# Side-chain swaps in a nanobody against a Carnobacterium FeoA-like protein

Target, a ferrous iron transporter FeoA-like domain-containing protein from Carnobacterium: MNVHSIQLNQPIPIYDLSKLDALTKRRLKEVGIYEGSVIFVKRRYPFHGPCTIESEGQHVGIRRRTLELLLGDGKQ

Starting nanobody (VHH): QVQLQESGGGLVQAGGSLRLSCAASGSVFSILLMGWYRQAPGKEREFVAAISSGDKTFYADSVKGRFTISRDNAKNTVYLQMNSLKPEDTAVYYCAVYVYTRGILPYWGQGTQVTVSS

The two are predicted to dock like this:
């Protein structure tokens, strides 16, 4: 599954953060995103730009590659 | 590997209530999220409500305050209590169950019709 196939505003359960680098994992956890969290993709900016996600009412911008890793496979 | 049995749909007058149920069986040990989507004629399927294995609940804005999602762990069953129903809630409601081994792809129920008359 990749970023292009995800409908906006649907729940995405996060179950594995191990593929993220340590800094990115820390920043996600600081905004309340852990293994077991549910996120919603609110916006994808054009031209392979970043994505906005929501978790528990907070909106967070993340790189498209980071979202791909959260979905469990950046390789299709 | 996960089978879903939905029930509780039907015809109800505006302002009324219905309770939907969805029982999951099979490989249910790794359920991450259970929830409901709906699809009205001529519209895209849309998210309604979900509950996580940690009992956190999530609602679409259009149903907040009227619908309540809950679950029974012992039965691996999710419930959607729908109160103050409006004609615009008319749709086929689908149960969705997310398990660890499928990542973001849920198992889907067969759908149950909810019709709200004015």
């Amino acid at each position: 599954m990749n970023v292009h196939s995800i409908q906006l505003n649907q729940p995405i359960p996060i179950y594995d953060l191990s593929k993220l680098d340590a800094l990115t994992k820390r920043r996600l956890k600081e905004v309340g995103i852990y293994e077991g969290s549910v996120i919603f993709v609110k916006r994808r900016y054009p031209f392979h730009g970043p994505c906005t996600i929501e978790s528990e009412g907070q909106h967070v911008g993340i790189r498209r590659r980071t979202l791909e890793l959260l979905l469990g496979d950046g390789k299709q | 590997q996960v089978q879903l049995q939905e029930s509780g749909g039907g015809l109800v007058q505006a302002g009324g209530s219905l309770r939907l149920s969805c029982a999951a069986s099979g490989s249910v040990f790794s359920i991450l999220l259970m929830g409901w989507y709906r699809q009205a004629p001529g519209k895209e399927r849309e998210f309604v409500a979900a509950i996580s294995s940690g009992d956190k609940t999530f609602y679409a804005d259009s149903v907040k305050g009227r619908f309540t999602i809950s679950r029974d762990n012992a039965k691996n069953t999710v419930y959607l209590q729908m109160n103050s129903l409006k004609p615009e809630d008319t749709a086929v409601y689908y149960c969705a169950v997310y398990v660890y081994t499928r990542g973001i792809l849920p198992y889907w129920g067969q759908g149950t019709q909810v019709t709200v008359s004015s």

The site spans the target's strand residues Pro13, Val38 and Phe40, the helical Leu71, and loop residues including Met1, Gln10, Pro11, Tyr15 and Glu56. Numbering is sequential along each chain and follows no antibody scheme. All structures and changes in binding described here are computed, and none is measured. Each mutant is made from and compared with the working design, the best one up to that point.

## L33W

L33W, in CDR1, is predicted to diminish binding sharply. The binder's Leu33 rests against the target's Pro11 and Val38, whereas the tryptophan mutant has no reliable docked position. The indole is probably too bulky for this spot, and leucine stays.

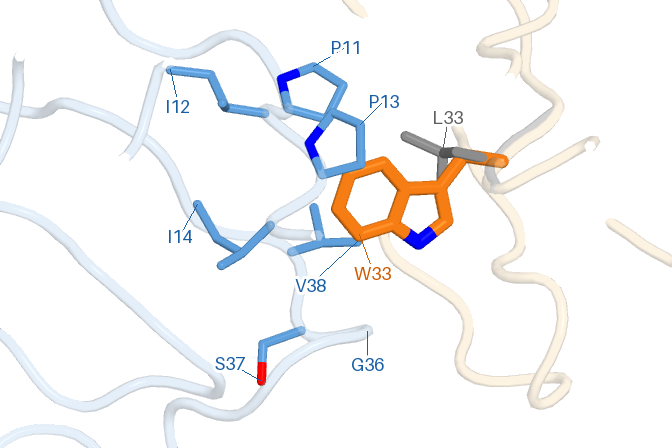
L33W laid onto the earlier design's pose near target Pro11, Pro13 and Val38, with the old side chain gray, the new one orange and target residues blue. These views use one predicted model apiece and draw its polar contacts as dashes; the description keeps to bonds found in a majority of the models.

## Y98Q

Predicted binding is essentially unchanged by Y98Q in CDR3. Glutamine lies against the target's Pro13 as tyrosine does, and the binder's Leu105 picks up target Gln76. The Pro13 contact appears not to need an aromatic ring, but the swap is not adopted.

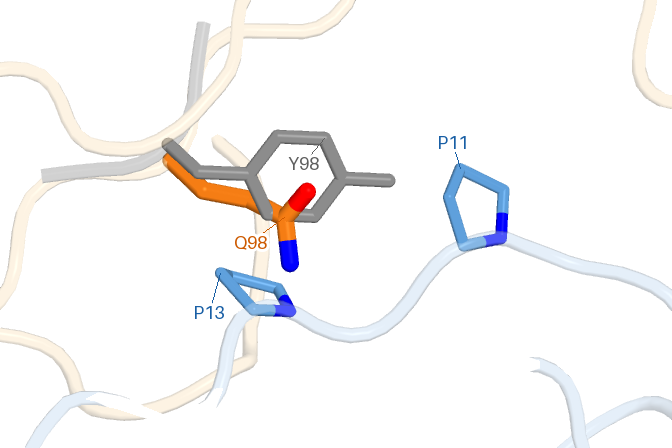
Y98Q beside target Pro11 and Pro13.

## F58V

The CDR2 swap F58V is predicted to diminish binding severely. The binder's Phe58 covers the target's Val38 and Phe40, and with valine the complex cannot be placed with confidence. Valine is likely too short to span this hydrophobic patch, so phenylalanine remains.

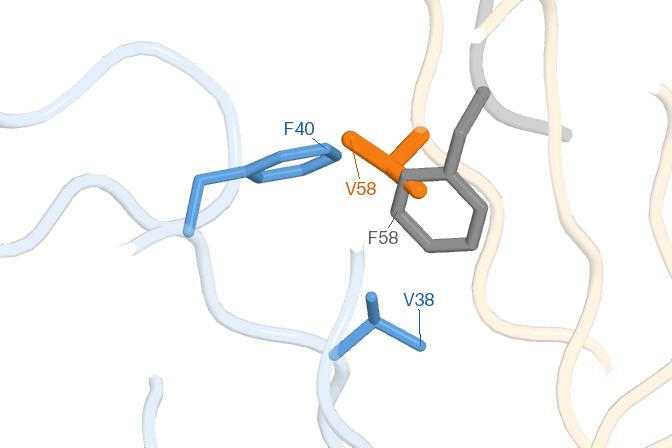
F58V with target Val38 and Phe40.

## K56R, F58I and Y100I

Together, K56R and F58I in CDR2 and Y100I in CDR3 are predicted to diminish binding greatly. In the working design, Lys56 forms a salt bridge with target Glu56, Phe58 covers target Val38 and Phe40, and Tyr100 leans on target Tyr15. The mutant yields no dependable complex and is dropped. No single swap can be blamed, although losing the ring at 58 is a plausible contributor.

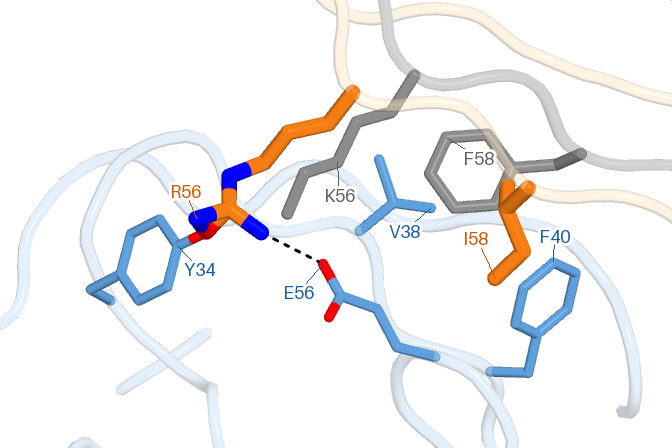
K56R and F58I near target Val38, Phe40 and Glu56.

## F58L

With F58L alone, predicted binding again diminishes steeply. The packing on target Val38 and Phe40 gives way to an uncertain binding mode. Leucine is hydrophobic and longer than valine, which suggests that the patch needs the broad, flat face of a ring. Phe58 is kept.

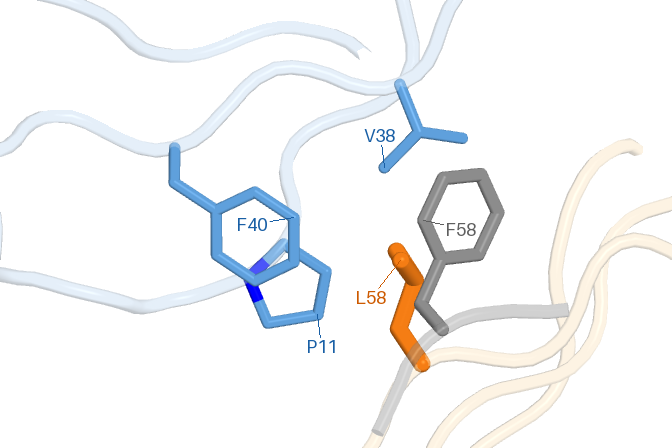
F58L with target Pro11, Val38 and Phe40.

## I104V

I104V, in CDR3, leaves predicted binding about level. Valine reaches the same target residues as isoleucine: Met1, Ile12 and Leu71. The extra carbon seems dispensable, and the working design stands.

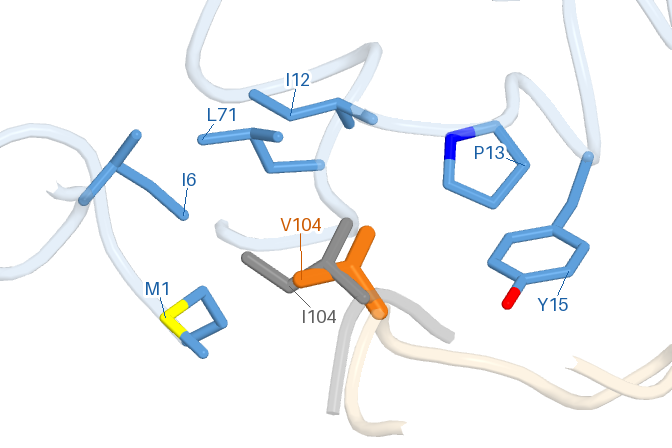
I104V among target Met1, Ile12 and Leu71.

## P106L

The CDR3 swap P106L is predicted to boost binding. Proline makes no lasting contact, while leucine settles against the target's Met1. Nearby contacts shift too: the binder's Tyr98 gains Met1, and its Leu33 and Ile104 gain Pro13. In exchange, Ile104 stops packing on Met1 and Ile12, and Leu105 leaves Met1.

A hydrophobic partner for the methionine may explain the gain, as may a backbone freed from proline's ring. This mutant becomes the working design.

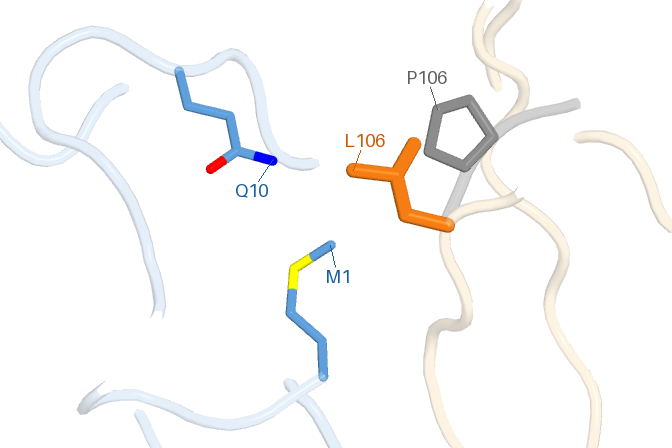
P106L near target Met1 and Gln10.

## I104L

I104L makes no appreciable difference to predicted binding. Both residues hydrogen-bond through their backbone to that of target Met1 and Leu71, and both lie against Pro13. Leucine adds side-chain contact with Leu71. The position seems tolerant of aliphatic shape, perhaps because the backbone does much of the work. Isoleucine is retained.

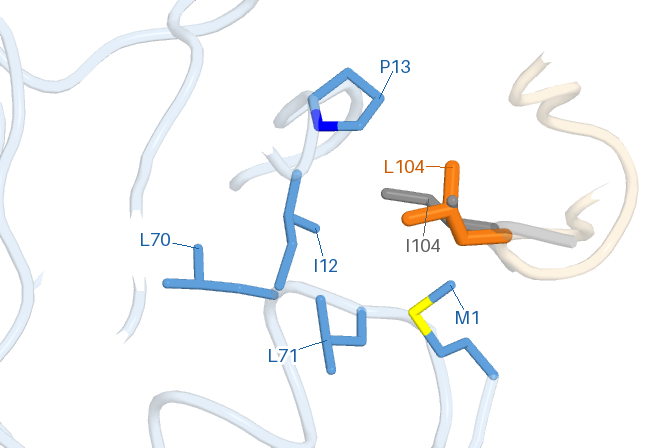
I104L with target Met1, Pro13 and Leu71.

## L105P

Placing proline in CDR3 with L105P is predicted to diminish binding. Leucine sits against the target's Gly74, but proline holds no stable contact, and the neighboring Ile104 loses target Pro13. Proline's constrained backbone may distort this stretch of the loop, and the swap is discarded.

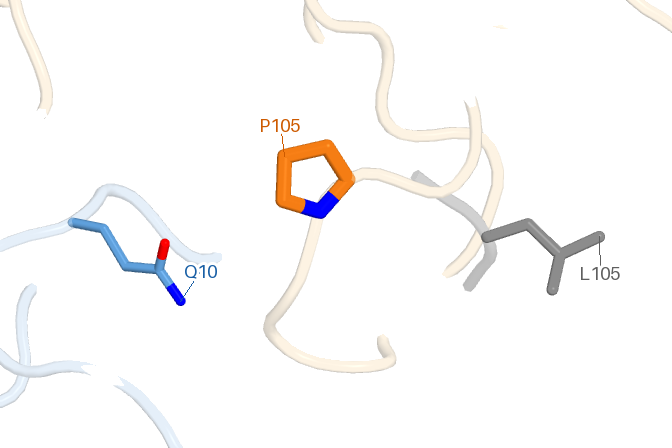
L105P near target Gln10, with the old binder laid onto the new pose.

## Y100M

Y100M is also predicted to diminish binding. The binder's Tyr100 now lies against both Tyr15 and Asp16 of the target, while methionine keeps only Tyr15. A thin, nonpolar chain may be a poor substitute for a broad ring with a polar tip. Tyrosine stays.

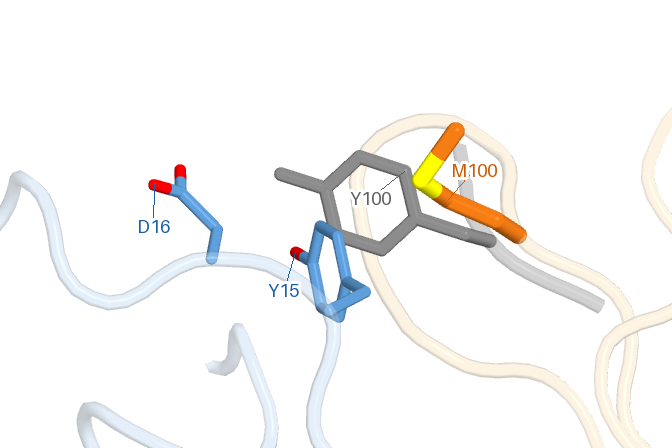
Y100M beside target Tyr15 and Asp16.

## Y100R

For Y100R, predicted binding holds roughly steady. Arginine also retains only target Tyr15, and the binder's Ile104 regains packing on target Met1. Losing Asp16 therefore cannot by itself explain the methionine result. Arginine's flat, charged end may suit this aromatic and acidic surface, although no salt bridge appears. The swap is not carried forward.

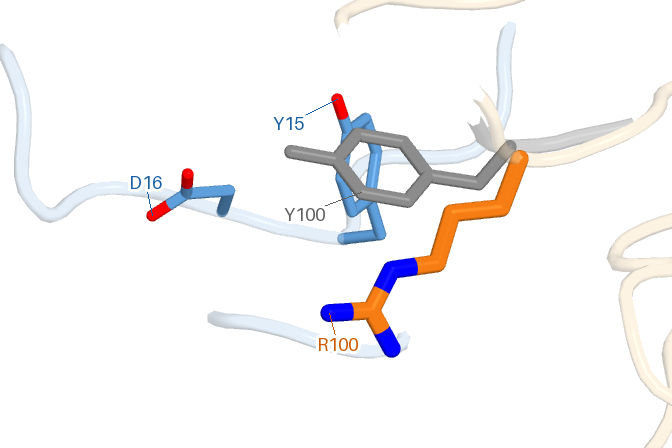
Y100R beside target Tyr15 and Asp16.

## L33E

A large drop in predicted binding follows L33E. The binder's Leu33 lies against target Pro11 and Pro13 at this stage, and the glutamate mutant has no trustworthy pose. Burying a charge against these nonpolar rings is probably costly. Taken with the tryptophan result, this suggests that both size and polarity matter, and leucine remains.

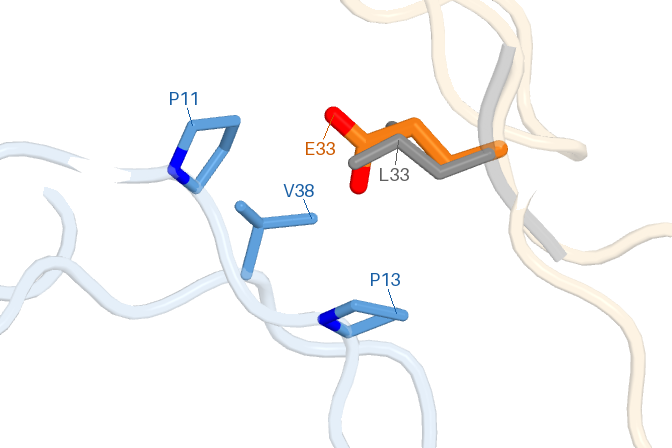
L33E laid onto the earlier design's pose, with target Pro11, Pro13 and Val38.

## A50I

The CDR2 swap A50I is predicted neither to boost nor to diminish binding noticeably. Alanine only grazes the target's Pro11, whereas isoleucine presses on Pro11 and Val38. The binder's Leu33 trades Pro11 for Val38, and its Ile104 gains Met1. The larger side chain may mostly redistribute existing packing, and alanine is kept.

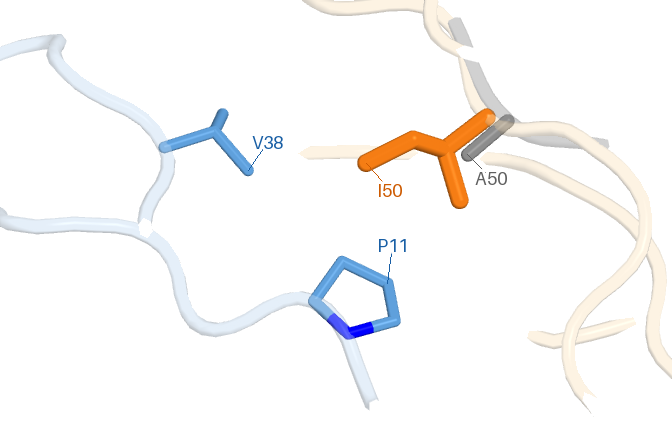
A50I with target Pro11 and Val38.

## L105N

L105N is predicted to boost binding. Leucine's contact with target Gly74 disappears, asparagine merely brushes target Met1, and the binder's Ile104 recovers its packing on Met1. These contacts do not readily explain the gain. A small polar residue may suit the position, provided it leaves the backbone less constrained than proline does. Asn105 joins the working design.

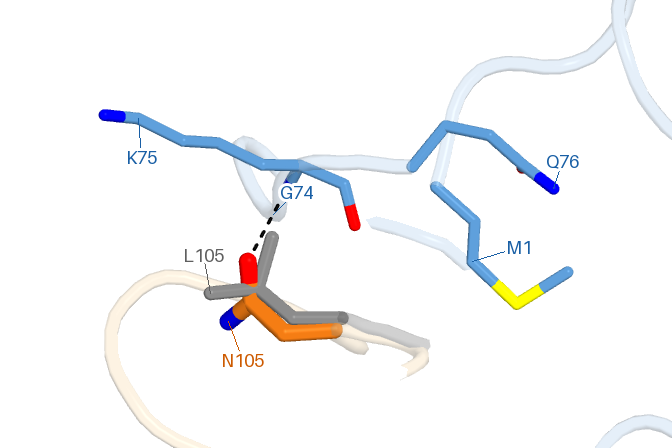
L105N near target Met1, Gly74, Lys75 and Gln76.

## Y98I, Y100W and T101S

The combined CDR3 swaps Y98I, Y100W and T101S are predicted to boost binding. Tyr98 packs against target Met1, Pro11 and Pro13 and hydrogen-bonds to Gln10 and the Pro11 backbone, while isoleucine keeps only Pro13. Trp100 covers target Tyr15 and Asp16, where tyrosine in the current working design reaches just Tyr15. Ser101 lightly touches target Gly74, whereas threonine has no persistent contact.

Further along the loop, the binder's Asn105 now lies against target Gln76 and hydrogen-bonds to its backbone, and Leu106 pairs backbone to backbone with the same residue. The broader ring and the closer hold on the target's C-terminus may outweigh the lost tyrosine contacts. No swap can be credited separately, and all three are carried forward.

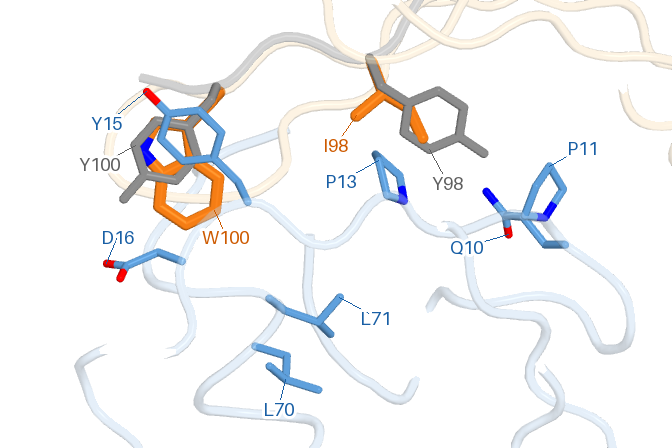
Y98I and Y100W with target Gln10, Pro11, Pro13, Tyr15 and Asp16.

## G103H

G103H, in CDR3, is predicted to diminish binding drastically. Glycine skims the target from Leu71 to Gly74, while histidine packs only on Gly72. The binder's Arg102 loses its backbone hydrogen bond with target Asp73, Ile104 loses Pro13, and Asn105 loses Gly74. A bulky side chain probably pushes the loop away or disfavors a bend that glycine allows. Gly103 stays.

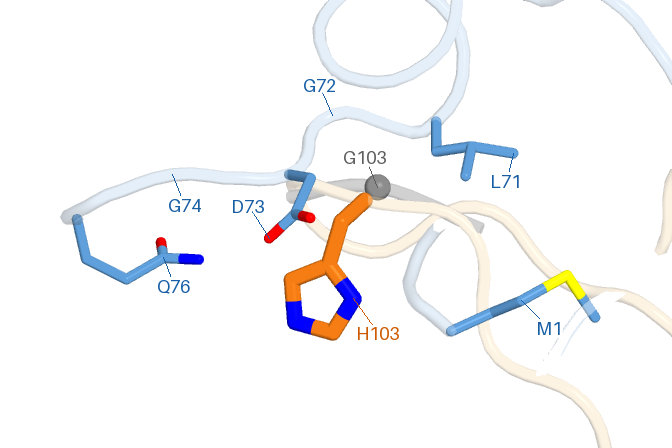
G103H near target Leu71, Gly72, Asp73 and Gly74.

## The resulting design

The best design overall carries Y98I, Y100W, T101S, L105N and P106L. It is predicted to bind far better than the starting nanobody, and its interface is modelled with confidence.

Final sequence: QVQLQESGGGLVQAGGSLRLSCAASGSVFSILLMGWYRQAPGKEREFVAAISSGDKTFYADSVKGRFTISRDNAKNTVYLQMNSLKPEDTAVYYCAVIVWSRGINLYWGQGTQVTVSS

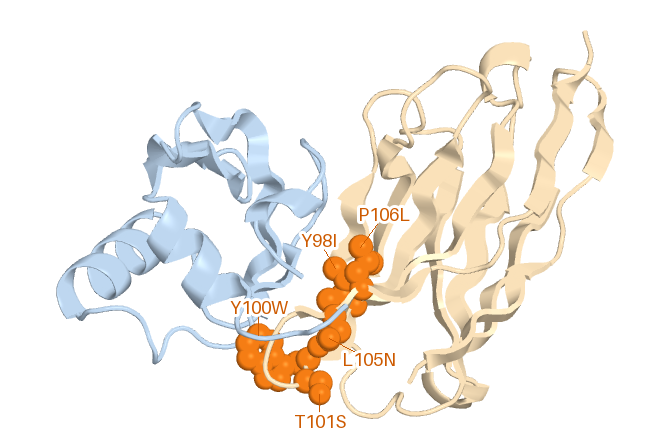
The whole final complex, with the target pale blue, the binder pale orange and side chains that differ from the start as orange spheres.

## What the predictions favor

The predictions favor close hydrophobic coverage of the target's Pro11, Pro13, Val38 and Phe40, with leucine at binder position 33 and phenylalanine at 58. Binder Leu32 and Phe47 flank this patch, Lys56 pairs with target Glu56, and Tyr37 and Arg45 meet target Gln10 and Gln7. None of these supporting residues is tested alone.

In CDR3, the favored pattern is a broad side chain at 100 over target Tyr15 and Asp16, glycine at 103, an aliphatic residue at 104, asparagine at 105 and leucine at 106 against target Met1. Backbone hydrogen bonds from binder residues 102, 104 and 106 tie the loop to both ends of the target chain. Positions 50 and 98 appear more forgiving.

The predictions argue against a large ring or negative charge at 33, smaller aliphatic residues at 58, methionine at 100, histidine's bulk at 103, and proline at 105 or 106.